# Replacements in a minibinder against an Aeromonas GIN domain protein

The target was a putative auto-transporter adhesin head GIN domain-containing protein from Aeromonas.

Target sequence: MFSWLFDLPEQVLNGTSDANSPFVIDCKNDSVCKSLSLDLFSSIFVDAPVIYEHEFSSQHGGSSSIEITGPENAVKNLEISVNGGCLEIKTIAGMKLGAPITIKTIGASIKKVVSMNHSRIMVRDVFCHQFELHCNDHSSVSLSGVTSKFKHYLGDFSSMNIDNLRVVSA

Starting binder sequence: QSALEGYSAEELRKLAAPARGMMEAALEFGKRQGLTFEEFEEFVREFAEDMPPDERAMFQESWEEVKEELRAEQ

The two are predicted to dock like this:
Amino acid sequence: MFSWLFDLPEQVLNGTSDANSPFVIDCKNDSVCKSLSLDLFSSIFVDAPVIYEHEFSSQHGGSSSIEITGPENAVKNLEISVNGGCLEIKTIAGMKLGAPITIKTIGASIKKVVSMNHSRIMVRDVFCHQFELHCNDHSSVSLSGVTSKFKHYLGDFSSMNIDNLRVVSA
Amino acid sequence: QSALEGYSAEELRKLAAPARGMMEAALEFGKRQGLTFEEFEEFVREFAEDMPPDERAMFQESWEEVKEELRAEQ
């Protein structure tokens, strides 16, 4: 179990929308766990109020795995796909969450993250020439690993933790 | 190599430090991940493809030096 999970923010648990909106799903169902295989990706786009962790595996065998845990109708409200080497995680509708949505992927090293919509992301084992990070809309991203160059953009109410990211430069 | 043609000794030294640093970091990463030599060699190749040509040439020189050191230790 990863220690960063104790940092759950209230906003991830409550989603991003007013519970009285006609487009808000009330997600009080018991939690389910769903697993599947994905194509490899090296970029991540997250537009969902999820707690997400990515981990490198040398044994990926040319594919990635994803494990999703959360209220059943919250999990069904996620659109998950890999397009052009980019994993996309998006919501269809707004949600009021009774329990968090957690996602874990295992696969290749990641070199780009775009986060928004109250997401909390941990990317482990970064190893790339240039890492690019975009944090927006109340999201936070924690990175560990090594890169030669680091580019970042932080929007309002967003944060990053790069204490464990080594940037090797002259 | 042609990618380093025209560089002064000082310019080459400025490229070498980050290339060596990245090679040392790559070795630590490969050891921690338990990569076989073949897995590590492919990883290094893929990593280097993202580099500008001058940085890649210096990084690849560092990799060749490491490979020679590893052969000598066997």

All structures and binding outcomes below were computational predictions, and none was measured experimentally.

## 1. F47N/E55K

The prediction for F47N/E55K was weaker binding than the starting design, which remained the baseline. Binder Phe47, in helix 2, had packed against target Phe127, Cys128 and His129, while binder Glu55, in helix 3, had formed a salt bridge with target Lys149. The mutant could not be placed reliably on the target. Lost nonpolar packing, charge reversal near a lysine, or both may have been responsible.

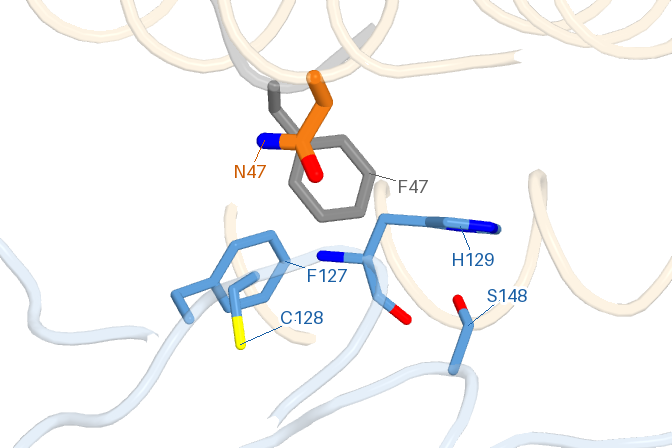
F47N, overlaid on the earlier design's pose, is shown with the old side chain in gray, the new one in orange, and target Phe127, Cys128 and His129 in blue. Dashes in these pictures mark polar contacts in a single prediction; the text follows the consensus of the predictions, so the two can differ.

## 2. L35M

L35M was classed as enhancing predicted affinity and became the baseline. In the loop after helix 1, binder Leu35 had contacted only target Ser58, whereas Met35 also reached target Phe56. The longer, flexible side chain probably suited this aromatic neighbor. The gain came although binder Pro18 lost contact with target Ala170, and binder Met22 with target Thr147.

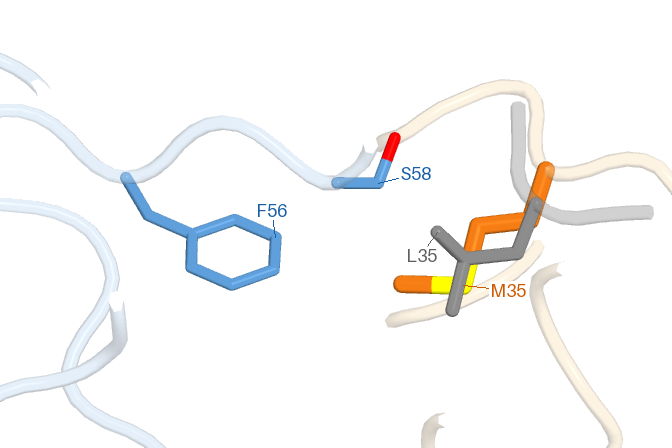
L35M is shown beside target Phe56 and Ser58.

## 3. P18V/F29L

P18V/F29L appeared to improve modelled binding greatly, and both helix 1 replacements were carried forward. Binder Val18 packed against target Ser169 and Ala170, where proline had made no stable contact. Binder Leu29 retained the phenylalanine's contacts with target Phe56, Asp125 and Phe127. Binder Lys14, Met22 and Ala25 gained packing against target Ala170, Thr147 and Val146, respectively, while the salt bridge from binder Glu28 to target Arg166 disappeared. Removing proline may have regularized the helix, and leucine may have let it sit closer, but the effects were not separated.

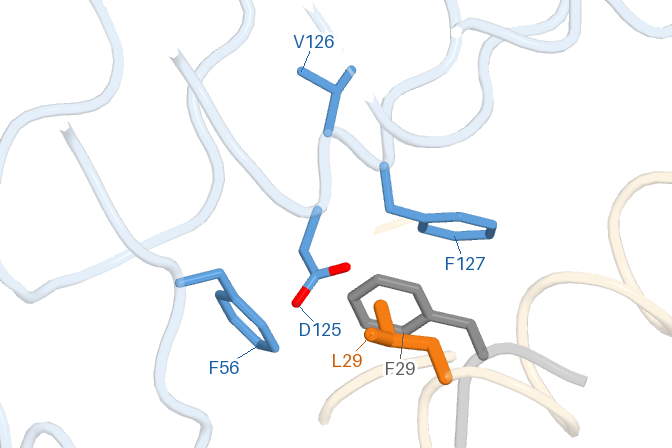
F29L is shown with target Phe56, Asp125 and Phe127.

## 4. F47Y

For F47Y, predicted binding was essentially flat, and the baseline was kept. Binder Tyr47 lay against target Phe127, Cys128 and His129, just as phenylalanine had. The ring apparently supplied the same packing, and the added hydroxyl found no hydrogen-bond partner on the target.

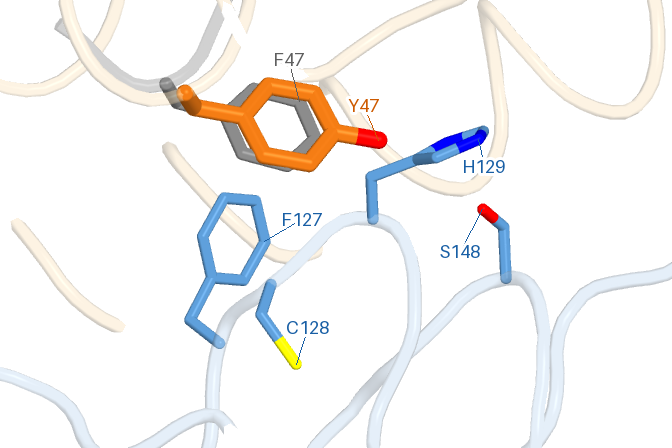
F47Y is shown against target Phe127, Cys128 and His129.

## 5. R32E/F47Y

R32E/F47Y was rated neutral for predicted affinity and was not adopted. Binder Tyr47 again preserved the ring contacts. In helix 1, Glu32 exchanged the arginine's salt bridge to target Asp125 for a close approach of like charges, and binder Gln33 lost its hydrogen bond to the backbone of target Phe56. Since F47Y alone had been neutral, these polar interactions seemed dispensable here.

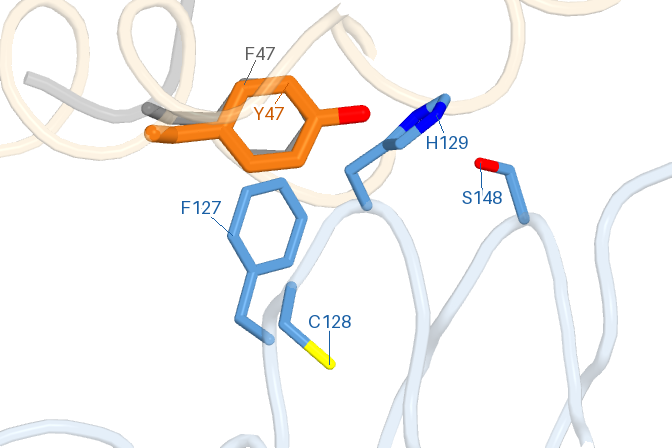
The F47Y replacement of this mutant is shown near target Phe127, Cys128 and His129.

## 6. M22W/M35L

M22W/M35L appeared to impair predicted binding severely and was discarded. In helix 1, binder Trp22 kept the methionine's contacts with target Phe127, Val146, Thr147, Ser148 and Val168, adding Cys128 and a hydrogen bond to Ser148. Binder Leu35 contacted target Gln59 instead of Phe56 and Ser58. Binder Ala26, Gln33 and Phe47 lost packing against target Phe127, Phe56 and Cys128, respectively. The bulky indole may have displaced its neighbors, although undoing the favorable L35M replacement probably contributed too.

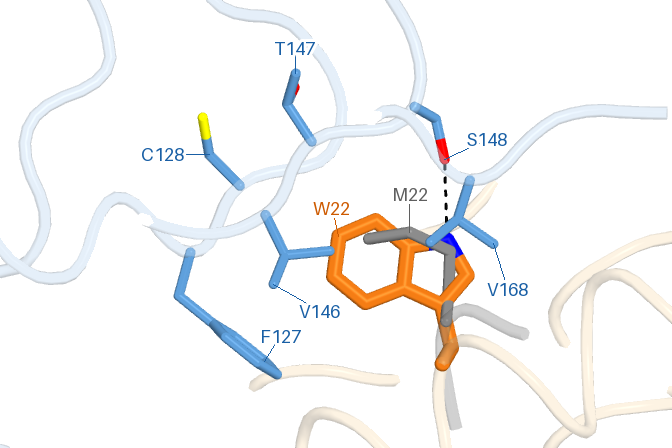
M22W is shown among target Phe127, Val146, Ser148 and Val168.

## 7. R32Q/F43N

With R32Q/F43N, computed binding fell sharply, and the baseline stood. Binder Arg32 had paired with target Asp125, and binder Phe43, in helix 2, had packed against target Phe56 and Phe127. No dependable binding mode emerged for the mutant. Given the earlier tolerance of Glu32, placing a small polar amide against these aromatic rings was the likelier cause, though it was not tested alone.

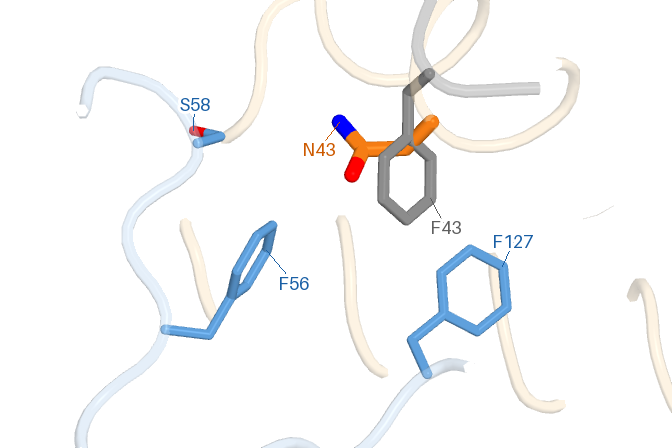
F43N is shown with target Phe56, Ser58 and Phe127.

## 8. F43W

F43W was classed as affinity-neutral in the prediction and was not retained. Binder Trp43 contacted target Phe56 and Phe127, as phenylalanine had. The site evidently accommodated a larger aromatic side chain, but the extra ring area brought no new partner.

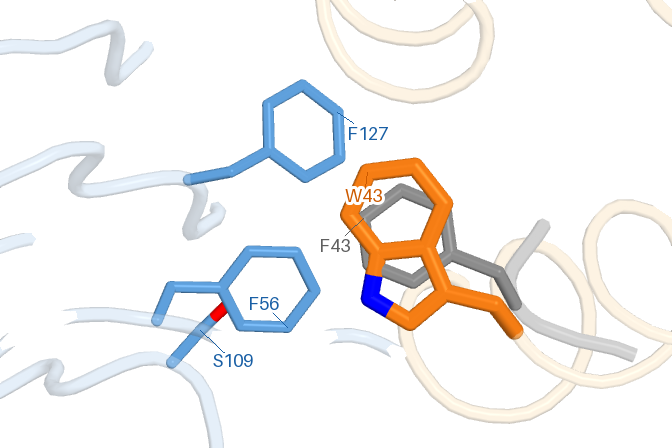
F43W is shown beside target Phe56 and Phe127.

## 9. F47I

F47I appeared to have little effect on modelled binding, leaving the baseline unchanged. Binder Ile47 kept contact with target Phe127 but no longer reached Cys128 or His129, and binder Met22 lost target Val146. Nonpolar contact with Phe127 thus seemed to matter more at position 47 than an aromatic ring did.

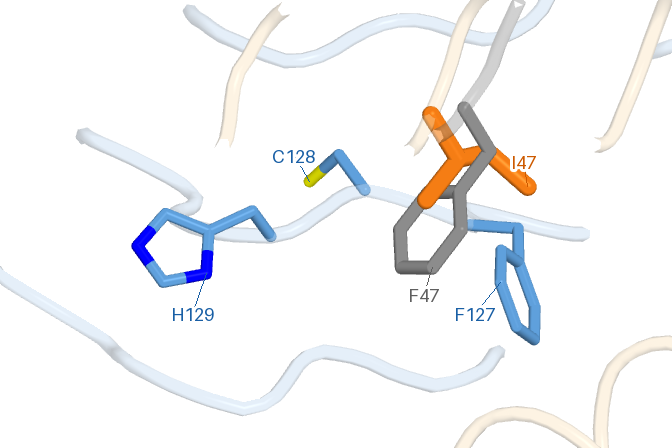
F47I is shown with target Phe127, Cys128 and His129.

## 10. L29R/F43V

The prediction for L29R/F43V was much weaker binding, and neither replacement was kept. Binder Leu29 and Phe43 had both covered target Phe56 and Phe127, and the mutant's position on the target was uncertain. Arginine brought a charge to this largely nonpolar patch, albeit near target Asp125, while valine offered much less surface than phenylalanine. Either could have disrupted the packing.

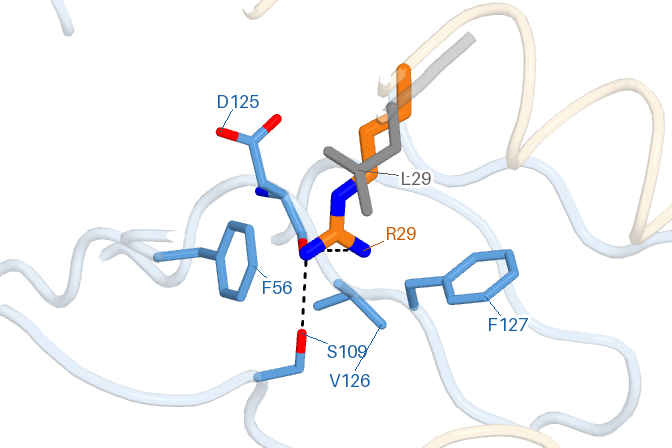
L29R is shown near target Phe56, Asp125 and Phe127.

## 11. E55L

E55L was rated neutral for computed affinity and was not carried forward. In the baseline, binder Glu55 formed a hydrogen bond with target His129. Leucine could not, and only grazed target His129 and Ser148, while binder Met51 also lost contact with His129. These interactions apparently contributed little overall.

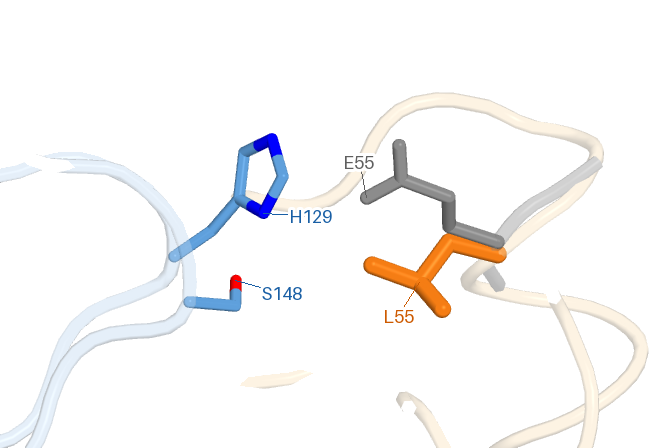
E55L is shown beside target His129 and Ser148.

## 12. M35H/F47V

M35H/F47V appeared to weaken predicted binding substantially and was set aside. Binder His35 packed against target Ser58 and formed a hydrogen bond with it, but lacked the methionine's contact with Phe56. Binder Val47 retained only target Phe127. Binder Glu39 gained contact with target Gln59, whereas binder Leu29 lost Phe127. Thinner coverage of the target's phenylalanines plausibly explained the decline. The tolerance of Ile47 pointed toward His35, but the smaller valine could not be excluded.

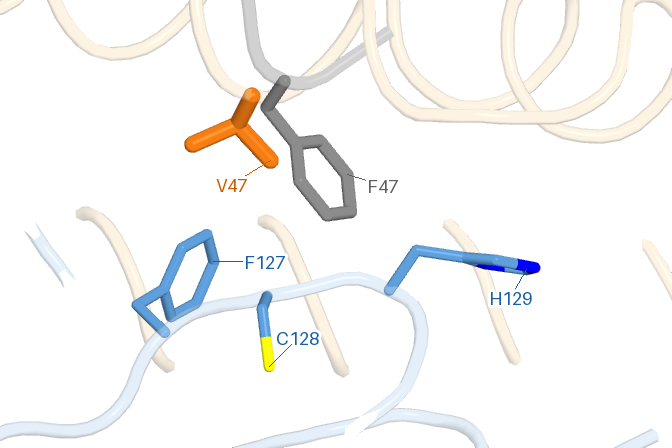
F47V is shown with target Phe127, Cys128 and His129.

## 13. L29W

For L29W, modelled binding dropped steeply, so leucine was retained. Binder Trp29 still contacted target Phe56 and Phe127, but not Asp125. Binder Arg32 lost its salt bridge to target Asp125, and binder Gln33 lost its hydrogen bonds to the backbone of target Phe56 and Ser58. Because Glu32 had been tolerated despite similar losses, the broken bonds were probably signs of a larger problem, with the indole preventing helix 1 from seating properly.

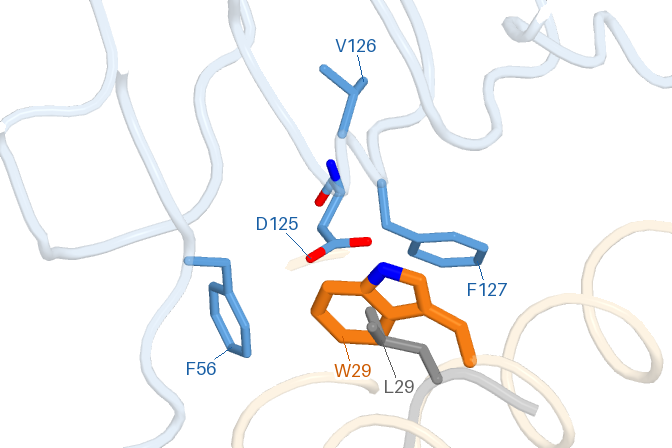
L29W is shown against target Phe56, Asp125 and Phe127.

## 14. A25W/P52K

A25W/P52K was classed as strongly reducing predicted affinity and was not adopted. In helix 1, binder Ala25 had rested against target Phe127 and Val146, whereas Trp25 contacted Val146 and Arg166. In the loop after helix 2, binder Pro52 had packed against target His129, whereas Lys52 lay close to the like-charged target Lys149. Crowding, electrostatic repulsion and a more flexible loop were all possible causes.

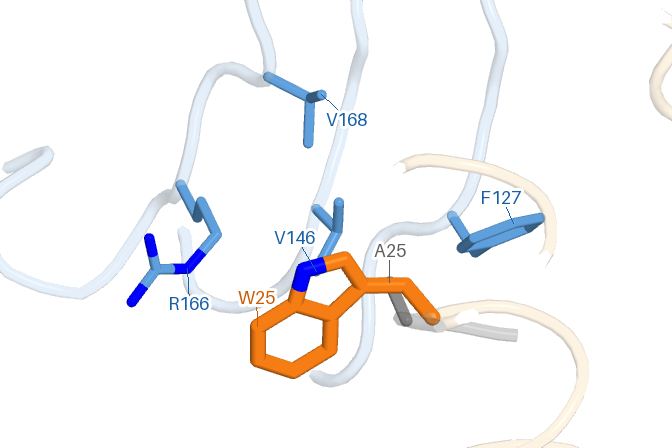
A25W is shown with target Phe127, Val146 and Arg166.

## 15. F40L

F40L appeared to leave computed binding about the same, and the baseline was kept. Neither phenylalanine nor leucine at this helix 2 position of the binder made a persistent contact with the target, consistent with tolerance of a conservative replacement away from the interface.

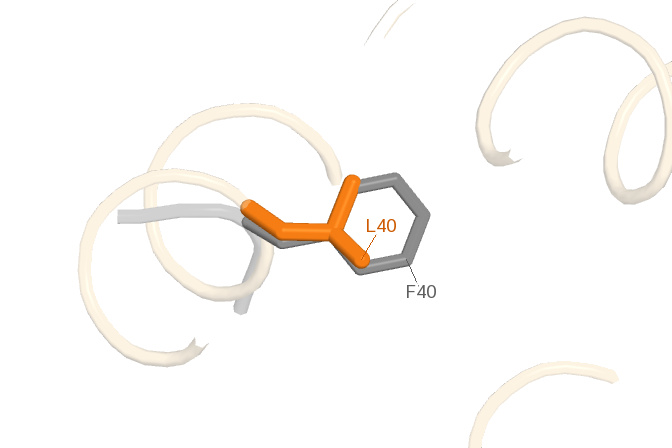
F40L is shown with no target residue close enough to be drawn.

## 16. A26K/M51T

With A26K/M51T, predicted binding was far weaker, and the mutant was discarded. Binder Ala26, in helix 1, had lain against target Phe127, and binder Met51, in the loop after helix 2, against target His129. The mutant yielded no trustworthy complex. A long, charged lysine probably fitted poorly where a methyl group had met the ring, although the shorter threonine may also have cost packing.

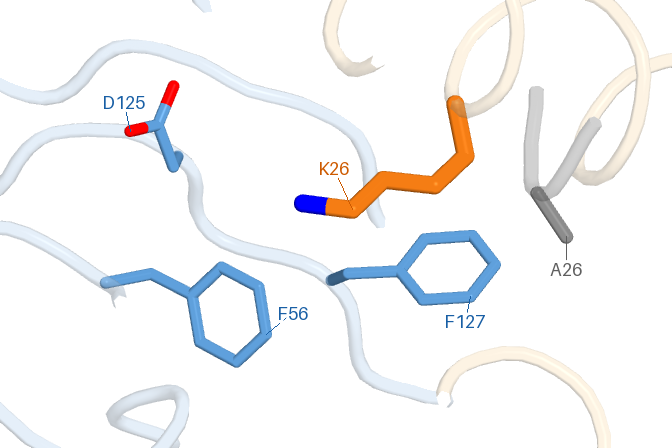
A26K is shown near target Phe56, Asp125 and Phe127.

## 17. M51F

M51F was rated as lowering predicted affinity, so methionine was kept. Binder Phe51 still packed against target His129, and binder Ala17 gained contact with target Ala170. The contacts did not explain the decline, though a rigid ring may have suited the loop less well.

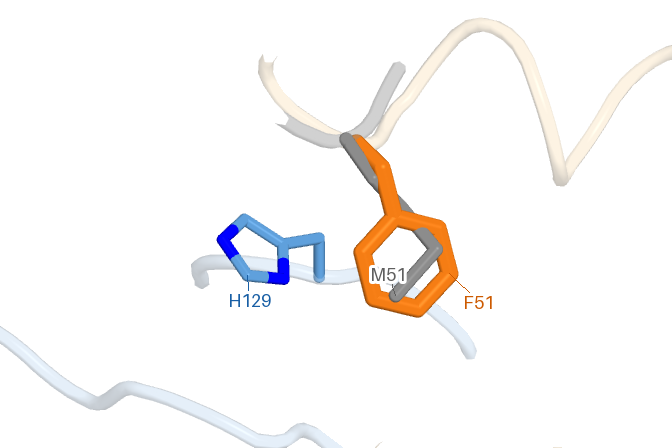
M51F is shown beside target His129.

## 18. Q33K/S62I

Q33K/S62I appeared to improve modelled binding and became the baseline. At the end of helix 1, binder Lys33 kept the glutamine's packing and backbone hydrogen bond with target Phe56. It gave up target Ser58 but gained packing and a salt bridge with target Asp125. Binder Ala17 also reached target Ala170. Binder position 62, in helix 3, made no lasting target contact as serine or isoleucine. The new charge pairing was a plausible source of the gain, but an indirect effect of Ile62 remained possible.

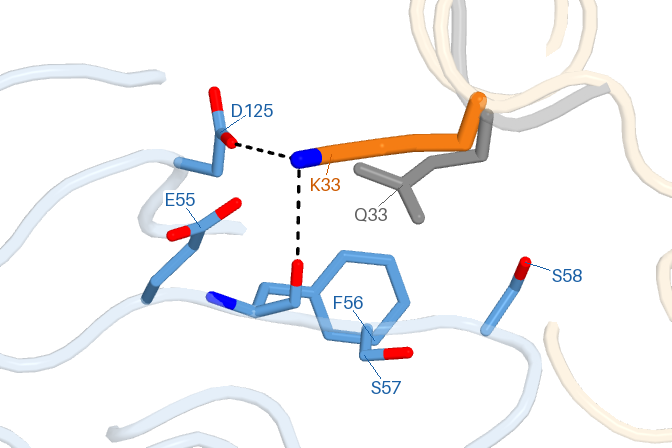
Q33K is shown with target Phe56, Ser58 and Asp125.

## Final design and preferences of the target

The best design carried P18V/F29L/Q33K/L35M/S62I. Its interface was modelled with confidence, and its predicted binding was far better than that of the starting design.

Final binder sequence: QSALEGYSAEELRKLAAVARGMMEAALELGKRKGMTFEEFEEFVREFAEDMPPDERAMFQEIWEEVKEELRAEQ

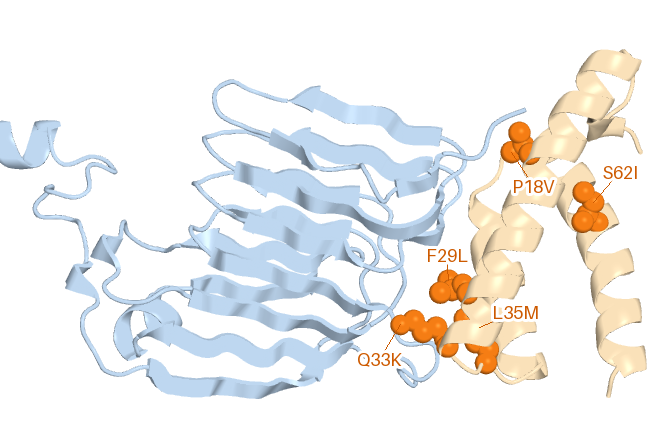
The final complex is shown with the target in pale blue, the binder in pale orange, and side chains that differ from the start as orange spheres.

The predictions favored closely fitting nonpolar coverage of target Phe56, Phe127 and Val146. On the binder, this meant methionine at 22, alanine at 25 and 26, leucine at 29, methionine at 35, an aromatic residue at 43, and phenylalanine, tyrosine or isoleucine at 47. Around this center, the favored binder residues were Val18 against target Ser169 and Ala170, Met51 rather than phenylalanine against target His129, and Lys33 near target Asp125. The polar contacts of binder Arg32 and Glu55 seemed less important. Among the gains, only Met35 was tested alone.

The predictions most clearly disfavored tryptophan at binder position 29. Mutants with tryptophan at 22 or 25, positive charge at 26 or 29, or asparagine or valine at 43 or 47 also fared poorly, although each carried a second replacement. Overall, they favored preserving the snug packing around the target's phenylalanines over adding bulk or hydrogen bonds at its expense.